User: How does an antibody grip a surface where nonpolar side chains lie among histidines, charged groups and exposed backbone? The target is the peptidase M20 dimerisation domain-containing protein from Homalodisca liturata.

Target sequence: MASILSHAPRNPEVPIVAVENFLVELSPDKWYDVGAIVLSDIVRGLTLESFTQMTPVPSAIVAMAQEETPADYLTSAQGFKIPIGSLMASNLHVHPSEWHQAMTGVSRREMILLAARSLVNIYKNSLL

Starting antibody Fv: VH: EVQLVESGGGLVKPGGSLRLSCAASGFTVGKQAMSWVRQTPEKRLEWVATIYVPGDSTYFPDSVQGRFTISRDNAKNSLYLQMNSLRAEDTAVYYCARIRDIAIGDDSESWGQGTTVTVSS VL: DIVMTQTPLSLSVTPGQPASISCKSSQSLLDSDGALLLNWYLQKPGQSPQLLIYLHSNRVSGVPDRFSGSGSGTDFTLKISRVEAEDVGVYYCLQYVTIALTFGGGTKVEIK

Computed backbone of the complex, before any changes:
């Protein structure tokens, strides 16, 4: 899940923060894209998360992503061969970075900033 | 079949203006993200404009920002590039294109044949 | 803007021999879904550019399997396992991770 974490040498006293998007099926054929912001504090042994608001993804788009992904691809613990963002952007005729904005009126950057603010307070509370 | 045909290129003096046209067939221009890309005499490819569908939002690199505008006319199924305050470095072959980050389904990437713009004294 | 550096500037290849083209970006081309938004184009003589590879490694339908794309983060490679006469032209990489699209400088491939 934390596949986007930095590979650069790290000072272990500084927490590592990573952002990764994933799909969740909350009920049959009700799919949503969610951003997870993960903080890893190695010195304190903490792993904490905050999440963005959810963005609905049509089941037809999820089916297309599954259809384009070979079965052996999934056994490598990788995501879809064609990412949801590219399929949504193609369907909405926007740049892949803009599909959250196009669907919800809220940009992914705004969603991440709000979730990151939440994570700061979650981290402060974990130190109590 | 999808076809894009550019026109309106020519010779122009520095400081002048040109309007390029791109006639589309096989799809509806007003329902697609559309771009202009130019190829310099040195064969470098440079993106110069995109118009997206929601709100007809437009984007340009700094090199042409404020000098170029992109628009479309849905009745004529055509895309336009208005180029003002032209400079020698704007000399290029100008392509209209339907550029995508993926190539699956019916929405294939398409490029026109290009129209030549020469900016010279 | 993301700067795309393409090497070599030109290749002269004996038919049937392999070719390798490098594209390096000034920033990661990784998007929010963990995909690498790097495309490869071929411009054959007298033609407009045509898409060969999208999402760094996926061949467009109809592109021969002697073409393969690979890479990670900022370093990308297009390989042609056996160059044929129809492969002659200029190859370009394109990053699509930002709205401001940027191309590599091009690699001319010739048959000697």
């Amino acid at each position: 899940m934390a596949s986007i974490l930095s590979h650069a040498p790290r000072n272990p006293e500084v927490p590592i923060v990573a952002v990764e998007n994933f799909l969740v099926e909350l009920s049959p054929d009700k799919w949503y894209d969610v951003g997870a912001i993960v903080l890893s504090d190695i010195v304190r042994g903490l792993t904490l998360e905050s999440f963005t608001q959810m963005t609905p993804v049509p089941s037809a788009i999820v089916a297309m992503a599954q259809e384009e992904t070979p079965a052996d691809y999934l056994t490598s613990a990788q995501g879809f061969k064609i990412p949801i963002g590219s399929l949504m952007a193609s369907n909405l005729h926007v740049h892949p970075s803009e599909w959250h904005q196009a669907m919800t009126g809220v940009s992914r950057r705004e969603m991440i900033l709000l979730a990151a603010r939440s994570l700061v307070n979650i981290y402060k509370n974990s130190l109590l | 079949e999808v076809q894009l045909v550019e026109s309106g290129g020519g010779l122009v003096k520095p400081g002048g203006s040109l309007r390029l046209s791109c006639a589309a067939s096989g799809f509806t221009v007003g329902k697609q993200a559309m771009s202009w890309v130019r190829q310099t005499p040195e064969k470098r490819l440079e993106w110069v404009a995109t118009i997206y569908v929601p709100g007809d939002s437009t984007y340009f690199p700094d090199s042409v920002q404020g000098r170029f505008t992109i628009s479309r006319d849905n009745a004529k199924n055509s895309l336009y590039l208005q180029m003002n305050s032209l400079r020698a470095e704007d000399t290029a072959v100008y392509y209209c294109a339907r550029i995508r980050d993926i190539a699956i389904g019916d929405d294939s990437e398409s490029w026109g044949q290009g129209t030549t713009v020469t900016v010279s004294s | 803007d993301i700067v795309m550096t393409q090497t070599p500037l030109s290749l002269s290849v004996t038919p049937g021999q392999p070719a390798s083209i490098s594209c390096k970006s000034s920033q990661s081309l990784l998007d929010s879904d963990g995909a690498l938004l790097l495309n490869w184009y071929l411009q054959k003589p007298g033609q407009s550019p045509q898409l060969l590879i999208y999402l760094h490694s996926n061949r467009v339908s109809g592109v021969p399997d002697r073409f393969s794309g690979s890479g990670s983060g900022t370093d990308f490679t297009l390989k042609i396992s056996r160059v044929e006469a129809e492969d002659v032209g200029v190859y370009y990489c394109l990053q699509y991770v930002t709205i401001a699209l940027t191309f590599g400088g091009g690699t001319k491939v010739e048959i000697k």

Model: It has to cover nonpolar patches while giving buried polar groups a partner in place of water. Every structure and binding effect discussed here is inferred by computation, not observed in an experiment. Residues are numbered sequentially along each chain, not by an antibody scheme, and each round is compared with the parent sequence, the best design so far.

User: What does heavy-chain aspartate 101 to phenylalanine do?

Model: The modelled interface improves, and the mutation joins the parent sequence. This CDR-H3 position gives up a hydrogen bond to target Ser86 but now lies against target His95 as well as Pro96. Heavy-chain Ile102 also reaches target Ser90, while light-chain Tyr96 loses its packing against target His95. An aromatic face probably suits the histidine and proline rings better than a carboxylate does.

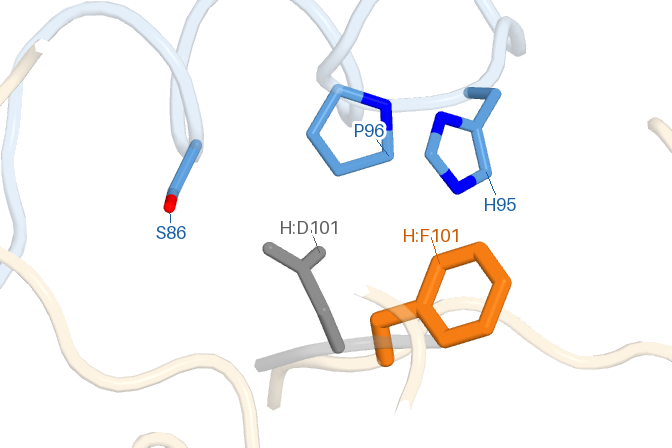
Heavy-chain aspartate 101 (gray) to phenylalanine (orange), with target Ser86, His95 and Pro96 in blue. Only one of the repeated predictions is pictured each time, with dashes for its possible hydrogen bonds; the description keeps to bonds found in a majority of the models.

User: What about heavy-chain alanine 33 to glutamine, with light-chain aspartate 33 to leucine and isoleucine 99 to glutamine?

Model: Computed binding goes down, so the parent sequence stays. Heavy-chain Gln33 gains contact with target His93 and a hydrogen bond to the Val94 backbone. However, light-chain Leu33 trades target Pro83 and a hydrogen bond to the Gly85 backbone for Asn21 and Arg108, and light-chain Gln99 loses target Glu98. The losses may outweigh the gains, though no mutation is isolated.

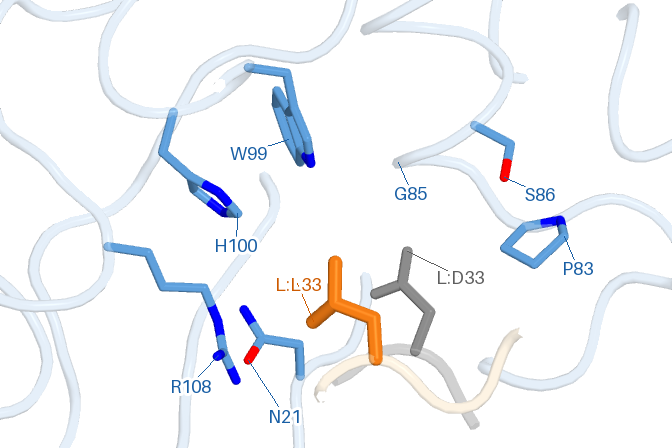
Light-chain aspartate 33 to leucine, near target Asn21, Pro83, Gly85 and Arg108.

User: And heavy-chain lysine 31 to leucine and tyrosine 52 to threonine, plus light-chain serine 32 to leucine?

Model: This variant comes out behind in the prediction and is dropped. In CDR-H2, threonine lacks the tyrosine's contacts with target Val94 and His95, and heavy-chain position 31 loses its backbone hydrogen bond to target His93. Light-chain Leu32 adds target Val19, but its neighbour Asp33 lets go of target Pro83 and Gly85.

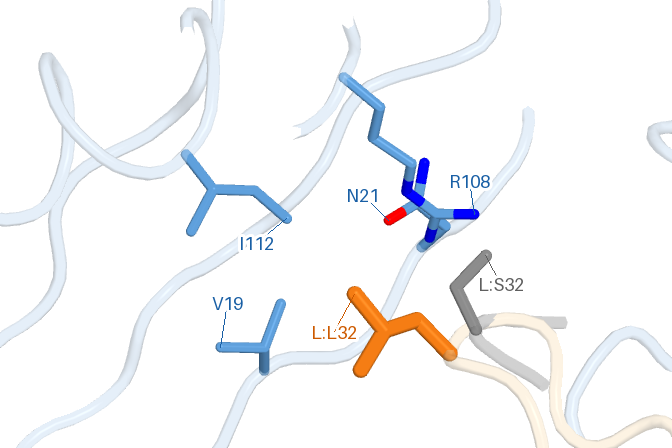
Light-chain serine 32 to leucine, with target Val19, Asn21, Arg108 and Ile112.

User: How does light-chain aspartate 33 to asparagine fare alone?

Model: It is predicted to bind far more weakly and is not kept. The CDR-L1 aspartate sits near the target's own Asp33, so removing its charge might seem helpful. Yet asparagine loses the hydrogen bond to the target Gly85 backbone and only grazes Pro83, while heavy-chain Lys31 loses its bond to target His93. The carboxylate's strength as a hydrogen-bond acceptor plausibly outweighs the repulsion.

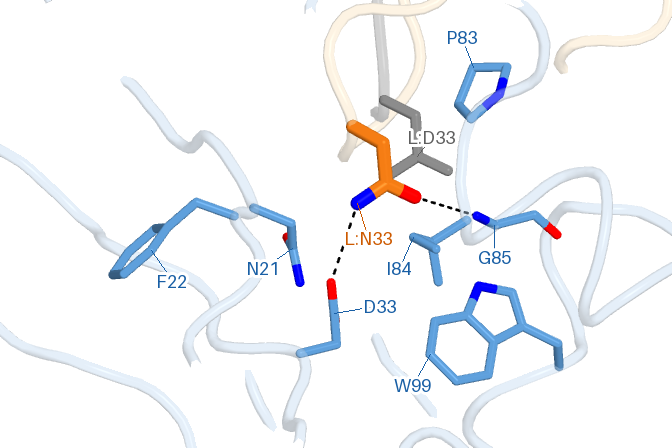
Light-chain aspartate 33 to asparagine, beside target Asp33, Pro83, Ile84 and Gly85.

User: What happens with heavy-chain phenylalanine 101 to methionine, plus light-chain serine 32 to glycine and alanine 35 to tyrosine?

Model: The modelled interface deteriorates sharply, and the parent sequence stands. Light-chain Tyr35 gains target Gln78 and Phe80, but heavy-chain Met101 only skims target His95, and light-chain Gly32 hardly meets target Arg108. Light-chain Asp33 again loses target Pro83 and Gly85, so the new contacts appear to be a poor exchange.

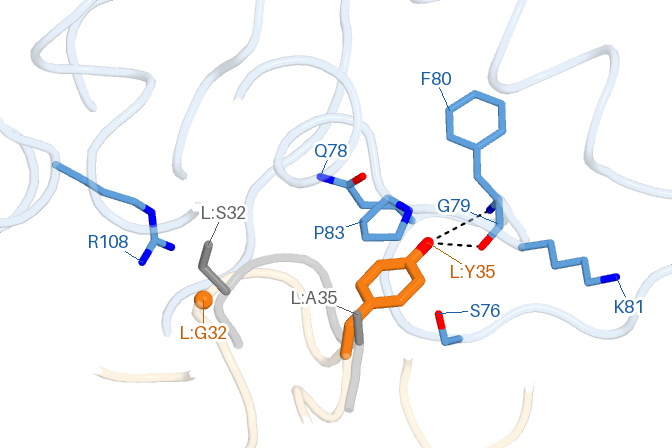
Light-chain alanine 35 to tyrosine and serine 32 to glycine, with target Gln78, Phe80, Pro83 and Arg108.

User: And heavy-chain arginine 100 to isoleucine, with light-chain leucine 55 to valine and asparagine 58 to methionine?

Model: Computed binding goes down, and none is retained. Heavy-chain position 100 loses its hydrogen bond to target Ser90. In CDR-L2, Val55 meets target Pro83 instead of Ile82, while Met58 stays against target Lys81. Uncovering the nonpolar Ile82 may contribute, but this round cannot separate the causes.

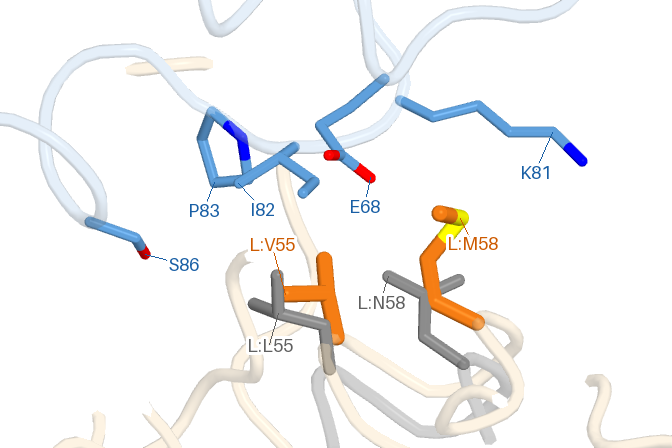
Light-chain leucine 55 to valine and asparagine 58 to methionine, near target Lys81, Ile82 and Pro83.

User: What does light-chain aspartate 33 to glutamate do?

Model: It comes out about level in the prediction, so aspartate stays. Glutamate remains near target Asp33, keeps Pro83 and hydrogen-bonds to the backbone of both Ile84 and Gly85. Light-chain Ser32 gains hydrogen bonds to target Asn21 and Arg108, with no net benefit. Set beside asparagine, this suggests that charge matters more here than length.

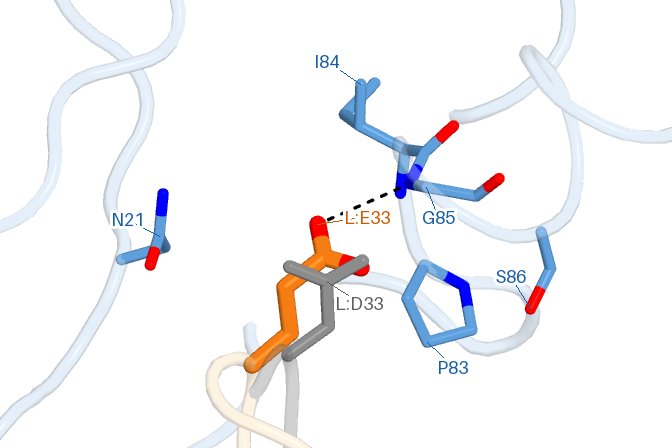
Light-chain aspartate 33 to glutamate, with target Asn21, Pro83, Ile84 and Gly85.

User: How about heavy-chain isoleucine 104 to leucine, with light-chain asparagine 58 to aspartate and tyrosine 96 to histidine?

Model: The combination falls far behind in the prediction and is discarded. Heavy-chain Leu104 keeps target Leu87 but exchanges Met64 for Glu68. Light-chain Asp58 touches target Lys81 without forming a salt bridge. Light-chain His96 retains the backbone hydrogen bond to target His95 but loses Pro96, and light-chain Tyr54 loses target Ile82. Reduced nonpolar packing is a likely cost.

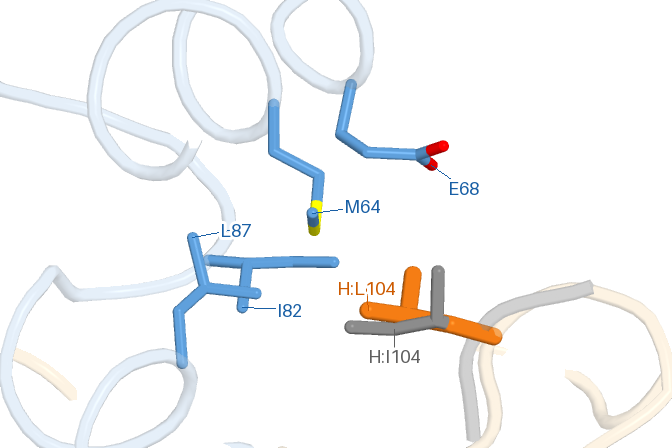
Heavy-chain isoleucine 104 to leucine, among target Met64, Glu68, Ile82 and Leu87.

User: And heavy-chain phenylalanine 101 to valine and isoleucine 104 to proline, with light-chain isoleucine 99 to phenylalanine?

Model: Computed binding drops steeply, leaving the parent sequence in place. The original residues touch target His95, Pro96, Glu98, Met64 and Leu87. The variant has no reliable modelled placement, so contacts cannot explain the result.

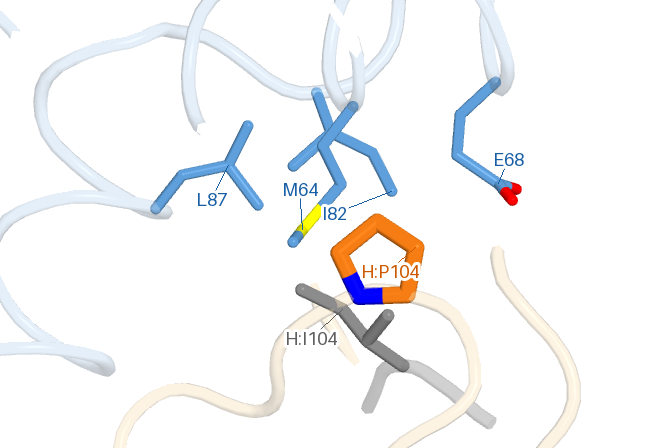
Heavy-chain isoleucine 104 to proline, with target Met64, Glu68, Ile82 and Leu87.

User: What of heavy-chain tyrosine 52 to phenylalanine and isoleucine 104 to leucine, plus light-chain leucine 37 to valine?

Model: This set is predicted to bind much more weakly and is left behind. The mutations look conservative, and light-chain Leu37 only brushes target Pro96 beforehand. Even so, the resulting complex is too uncertain to show which contacts change.

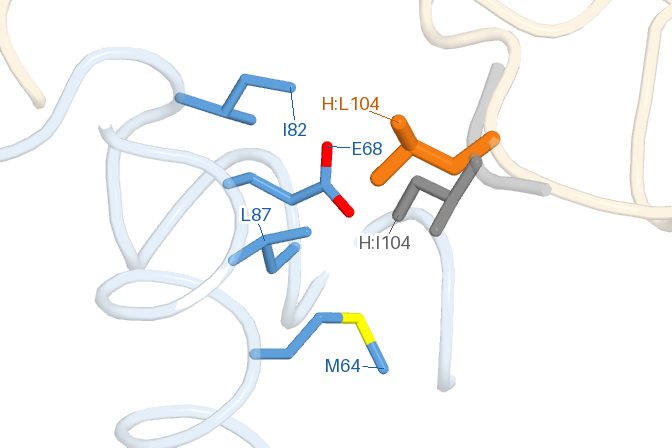
Heavy-chain isoleucine 104 to leucine, beside target Met64, Glu68, Ile82 and Leu87.

User: What about heavy-chain isoleucine 99 to leucine and phenylalanine 101 to asparagine, with light-chain isoleucine 99 to threonine?

Model: The modelled interface deteriorates greatly, so nothing carries forward. Heavy-chain position 99 has no consistent target contact either way. Heavy-chain Asn101 keeps target Pro96 but loses His95, and light-chain Thr99 keeps target His95 but loses Glu98. Smaller, more polar side chains probably cover this loop less well.

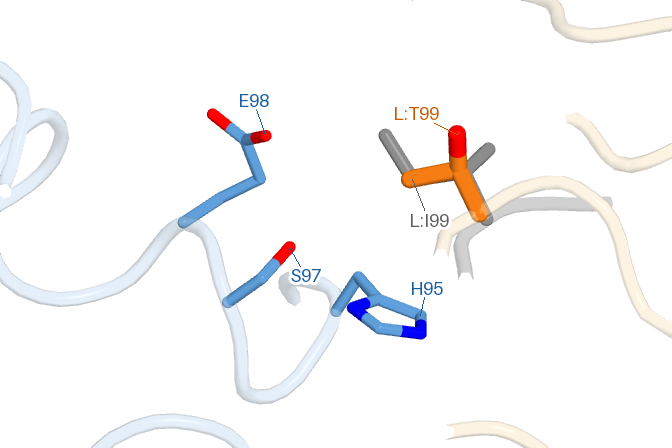
Light-chain isoleucine 99 to threonine, near target His95, Ser97 and Glu98.

User: And heavy-chain tyrosine 52 to leucine alone?

Model: Computed binding goes down sharply, and tyrosine stays. Leucine makes no lasting contact where the ring rests on target Val94 and His95. Heavy-chain Lys31 and Val53 also lose target His93, and heavy-chain Pro54 loses target Val94, although heavy-chain Gln32 and Ala33 pick up His93. The tyrosine seems to help seat its neighbours.

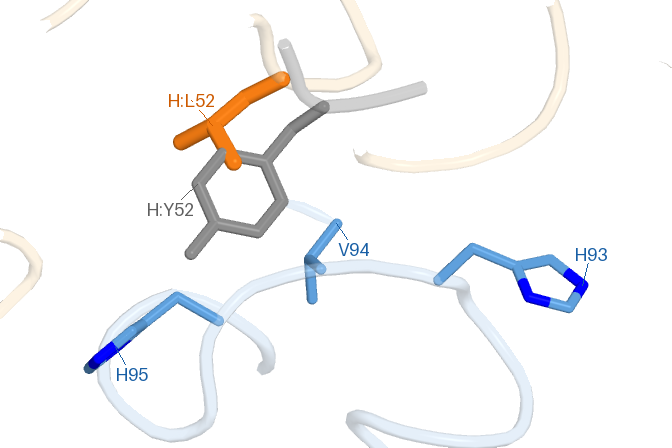
Heavy-chain tyrosine 52 to leucine, with target His93, Val94 and His95.

User: What does light-chain alanine 35 to leucine do?

Model: It comes out far behind in the prediction, so alanine remains. Its methyl group lies against target Pro83. There may be little room for more, which would fit the tyrosine round too, but the leucine variant gives no trustworthy structure to confirm that.

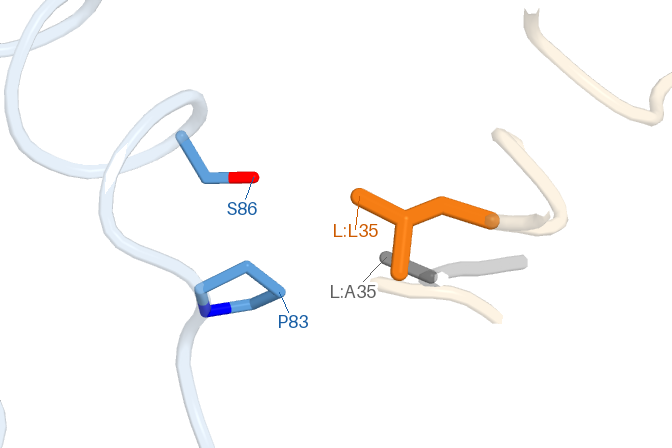
Light-chain alanine 35 to leucine, beside target Pro83 and Ser86.

User: How about heavy-chain phenylalanine 101 to methionine, with light-chain tyrosine 96 to threonine and valine 97 to asparagine?

Model: Much weaker binding is predicted, and the parent sequence holds. Two aromatic rings that cover target Pro96 disappear, along with a valine that grazes target His95. The new arrangement is uncertain, so lost ring packing is only a possible explanation.

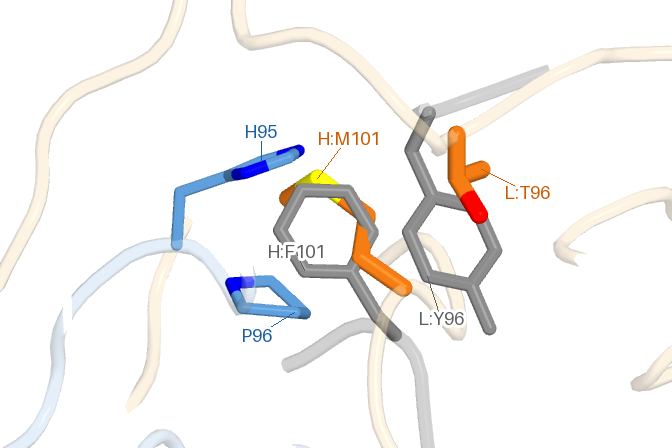
Heavy-chain phenylalanine 101 to methionine and light-chain tyrosine 96 to threonine, with target His95 and Pro96.

User: And light-chain tyrosine 96 to valine by itself?

Model: The modelled interface deteriorates severely, so this tyrosine stays too. The CDR-L3 backbone hydrogen bond to target His95 survives, but packing against Pro96 goes. Heavy-chain Ile104 gains target Ile82 without making up the difference, which suggests that the tyrosine side chain itself matters.

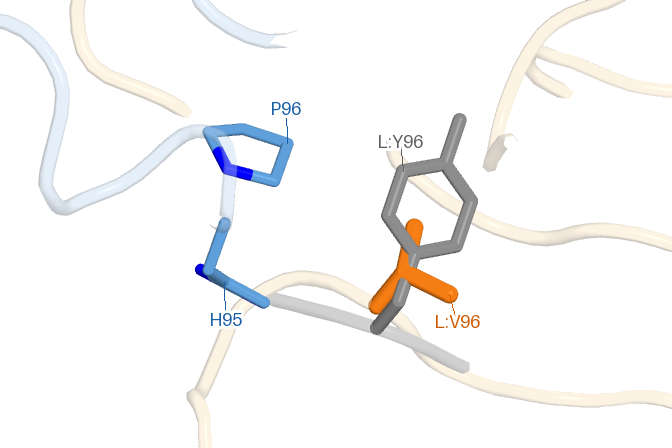
Light-chain tyrosine 96 to valine, near target His95 and Pro96.

User: What happens with heavy-chain alanine 33 to isoleucine and arginine 100 to lysine, plus light-chain serine 32 to aspartate?

Model: This variant is predicted to bind more tightly and becomes the parent sequence. Heavy-chain Ile33 rests against target His93 and Val94, where alanine scarcely reaches His93. Light-chain Asp32 turns simple contact with target Arg108 into a salt bridge, while heavy-chain Lys100 gives up the hydrogen bond to target Ser90. Added packing and charge pairing may both help, but neither is tested alone.

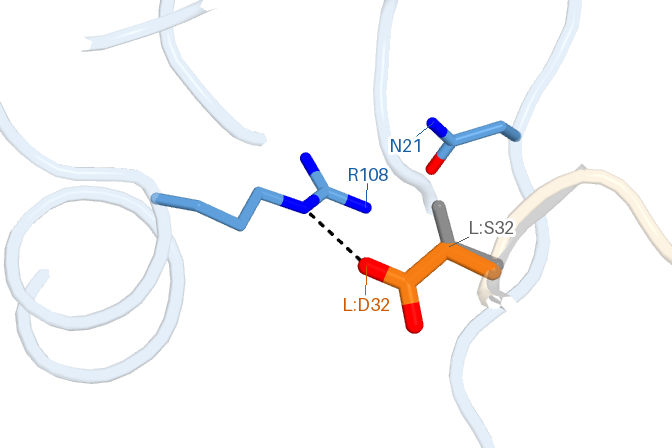
Light-chain serine 32 to aspartate, with target Asn21 and Arg108.

User: And heavy-chain phenylalanine 101 to leucine?

Model: Computed binding goes down, and phenylalanine is retained. Leucine only brushes target Pro96, which the ring covers. Light-chain Tyr96 also loses that proline, light-chain Ala35 loses target Pro83, and heavy-chain Ile102 loses target Ser90. Being nonpolar is apparently not enough here.

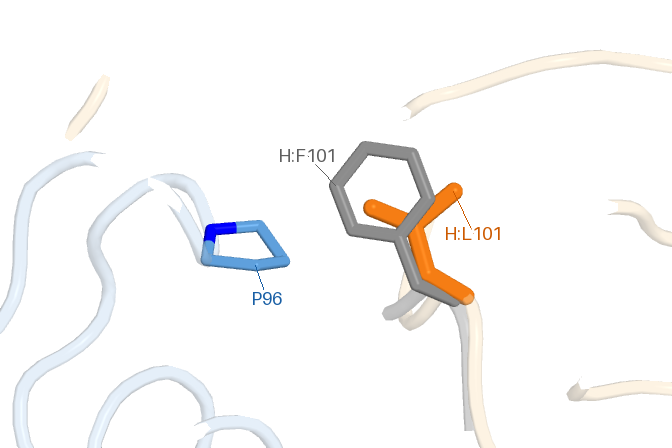
Heavy-chain phenylalanine 101 to leucine, beside target Pro96.

User: Which design is best overall?

Model: It combines heavy-chain alanine 33 to isoleucine, arginine 100 to lysine and aspartate 101 to phenylalanine with light-chain serine 32 to aspartate. It comes out far ahead of the start in the prediction, with a confidently modelled interface.

Final sequence: VH: EVQLVESGGGLVKPGGSLRLSCAASGFTVGKQIMSWVRQTPEKRLEWVATIYVPGDSTYFPDSVQGRFTISRDNAKNSLYLQMNSLRAEDTAVYYCARIKFIAIGDDSESWGQGTTVTVSS VL: DIVMTQTPLSLSVTPGQPASISCKSSQSLLDDDGALLLNWYLQKPGQSPQLLIYLHSNRVSGVPDRFSGSGSGTDFTLKISRVEAEDVGVYYCLQYVTIALTFGGGTKVEIK

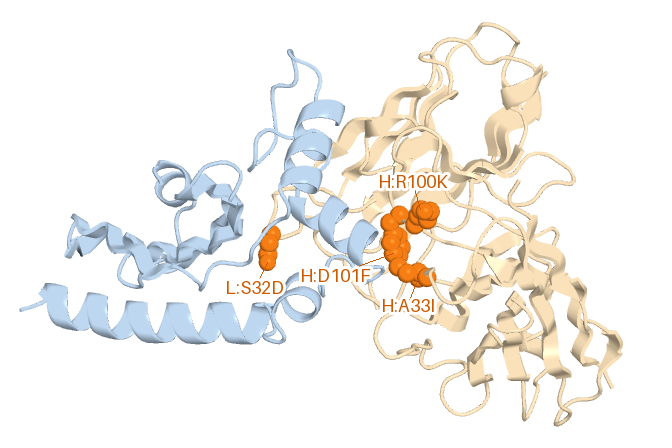
The whole final complex, with the target pale blue, the binder pale orange and side chains that differ from the start as orange spheres.

User: So what does this target want from a binder?

Model: The predictions favor aromatic side chains around the target's His93 to Pro96 loop: heavy-chain Tyr52 and Phe101, and light-chain Tyr96. They also favor a carboxylate at light-chain position 33 for the target Gly85 backbone, and a small light-chain Ala35 against target Pro83.

Nonpolar heavy-chain Ile33 beside target His93 and Val94, and acidic light-chain Asp32 opposite target Arg108, are favored as part of a set with heavy-chain Lys100. The best design also keeps light-chain Tyr54 and Leu55 on target Ile82, and heavy-chain Ile104 on target Leu87.

The predictions argue against replacing the three key rings with aliphatic side chains, enlarging light-chain Ala35, or neutralizing light-chain Asp33 merely because a like charge lies nearby.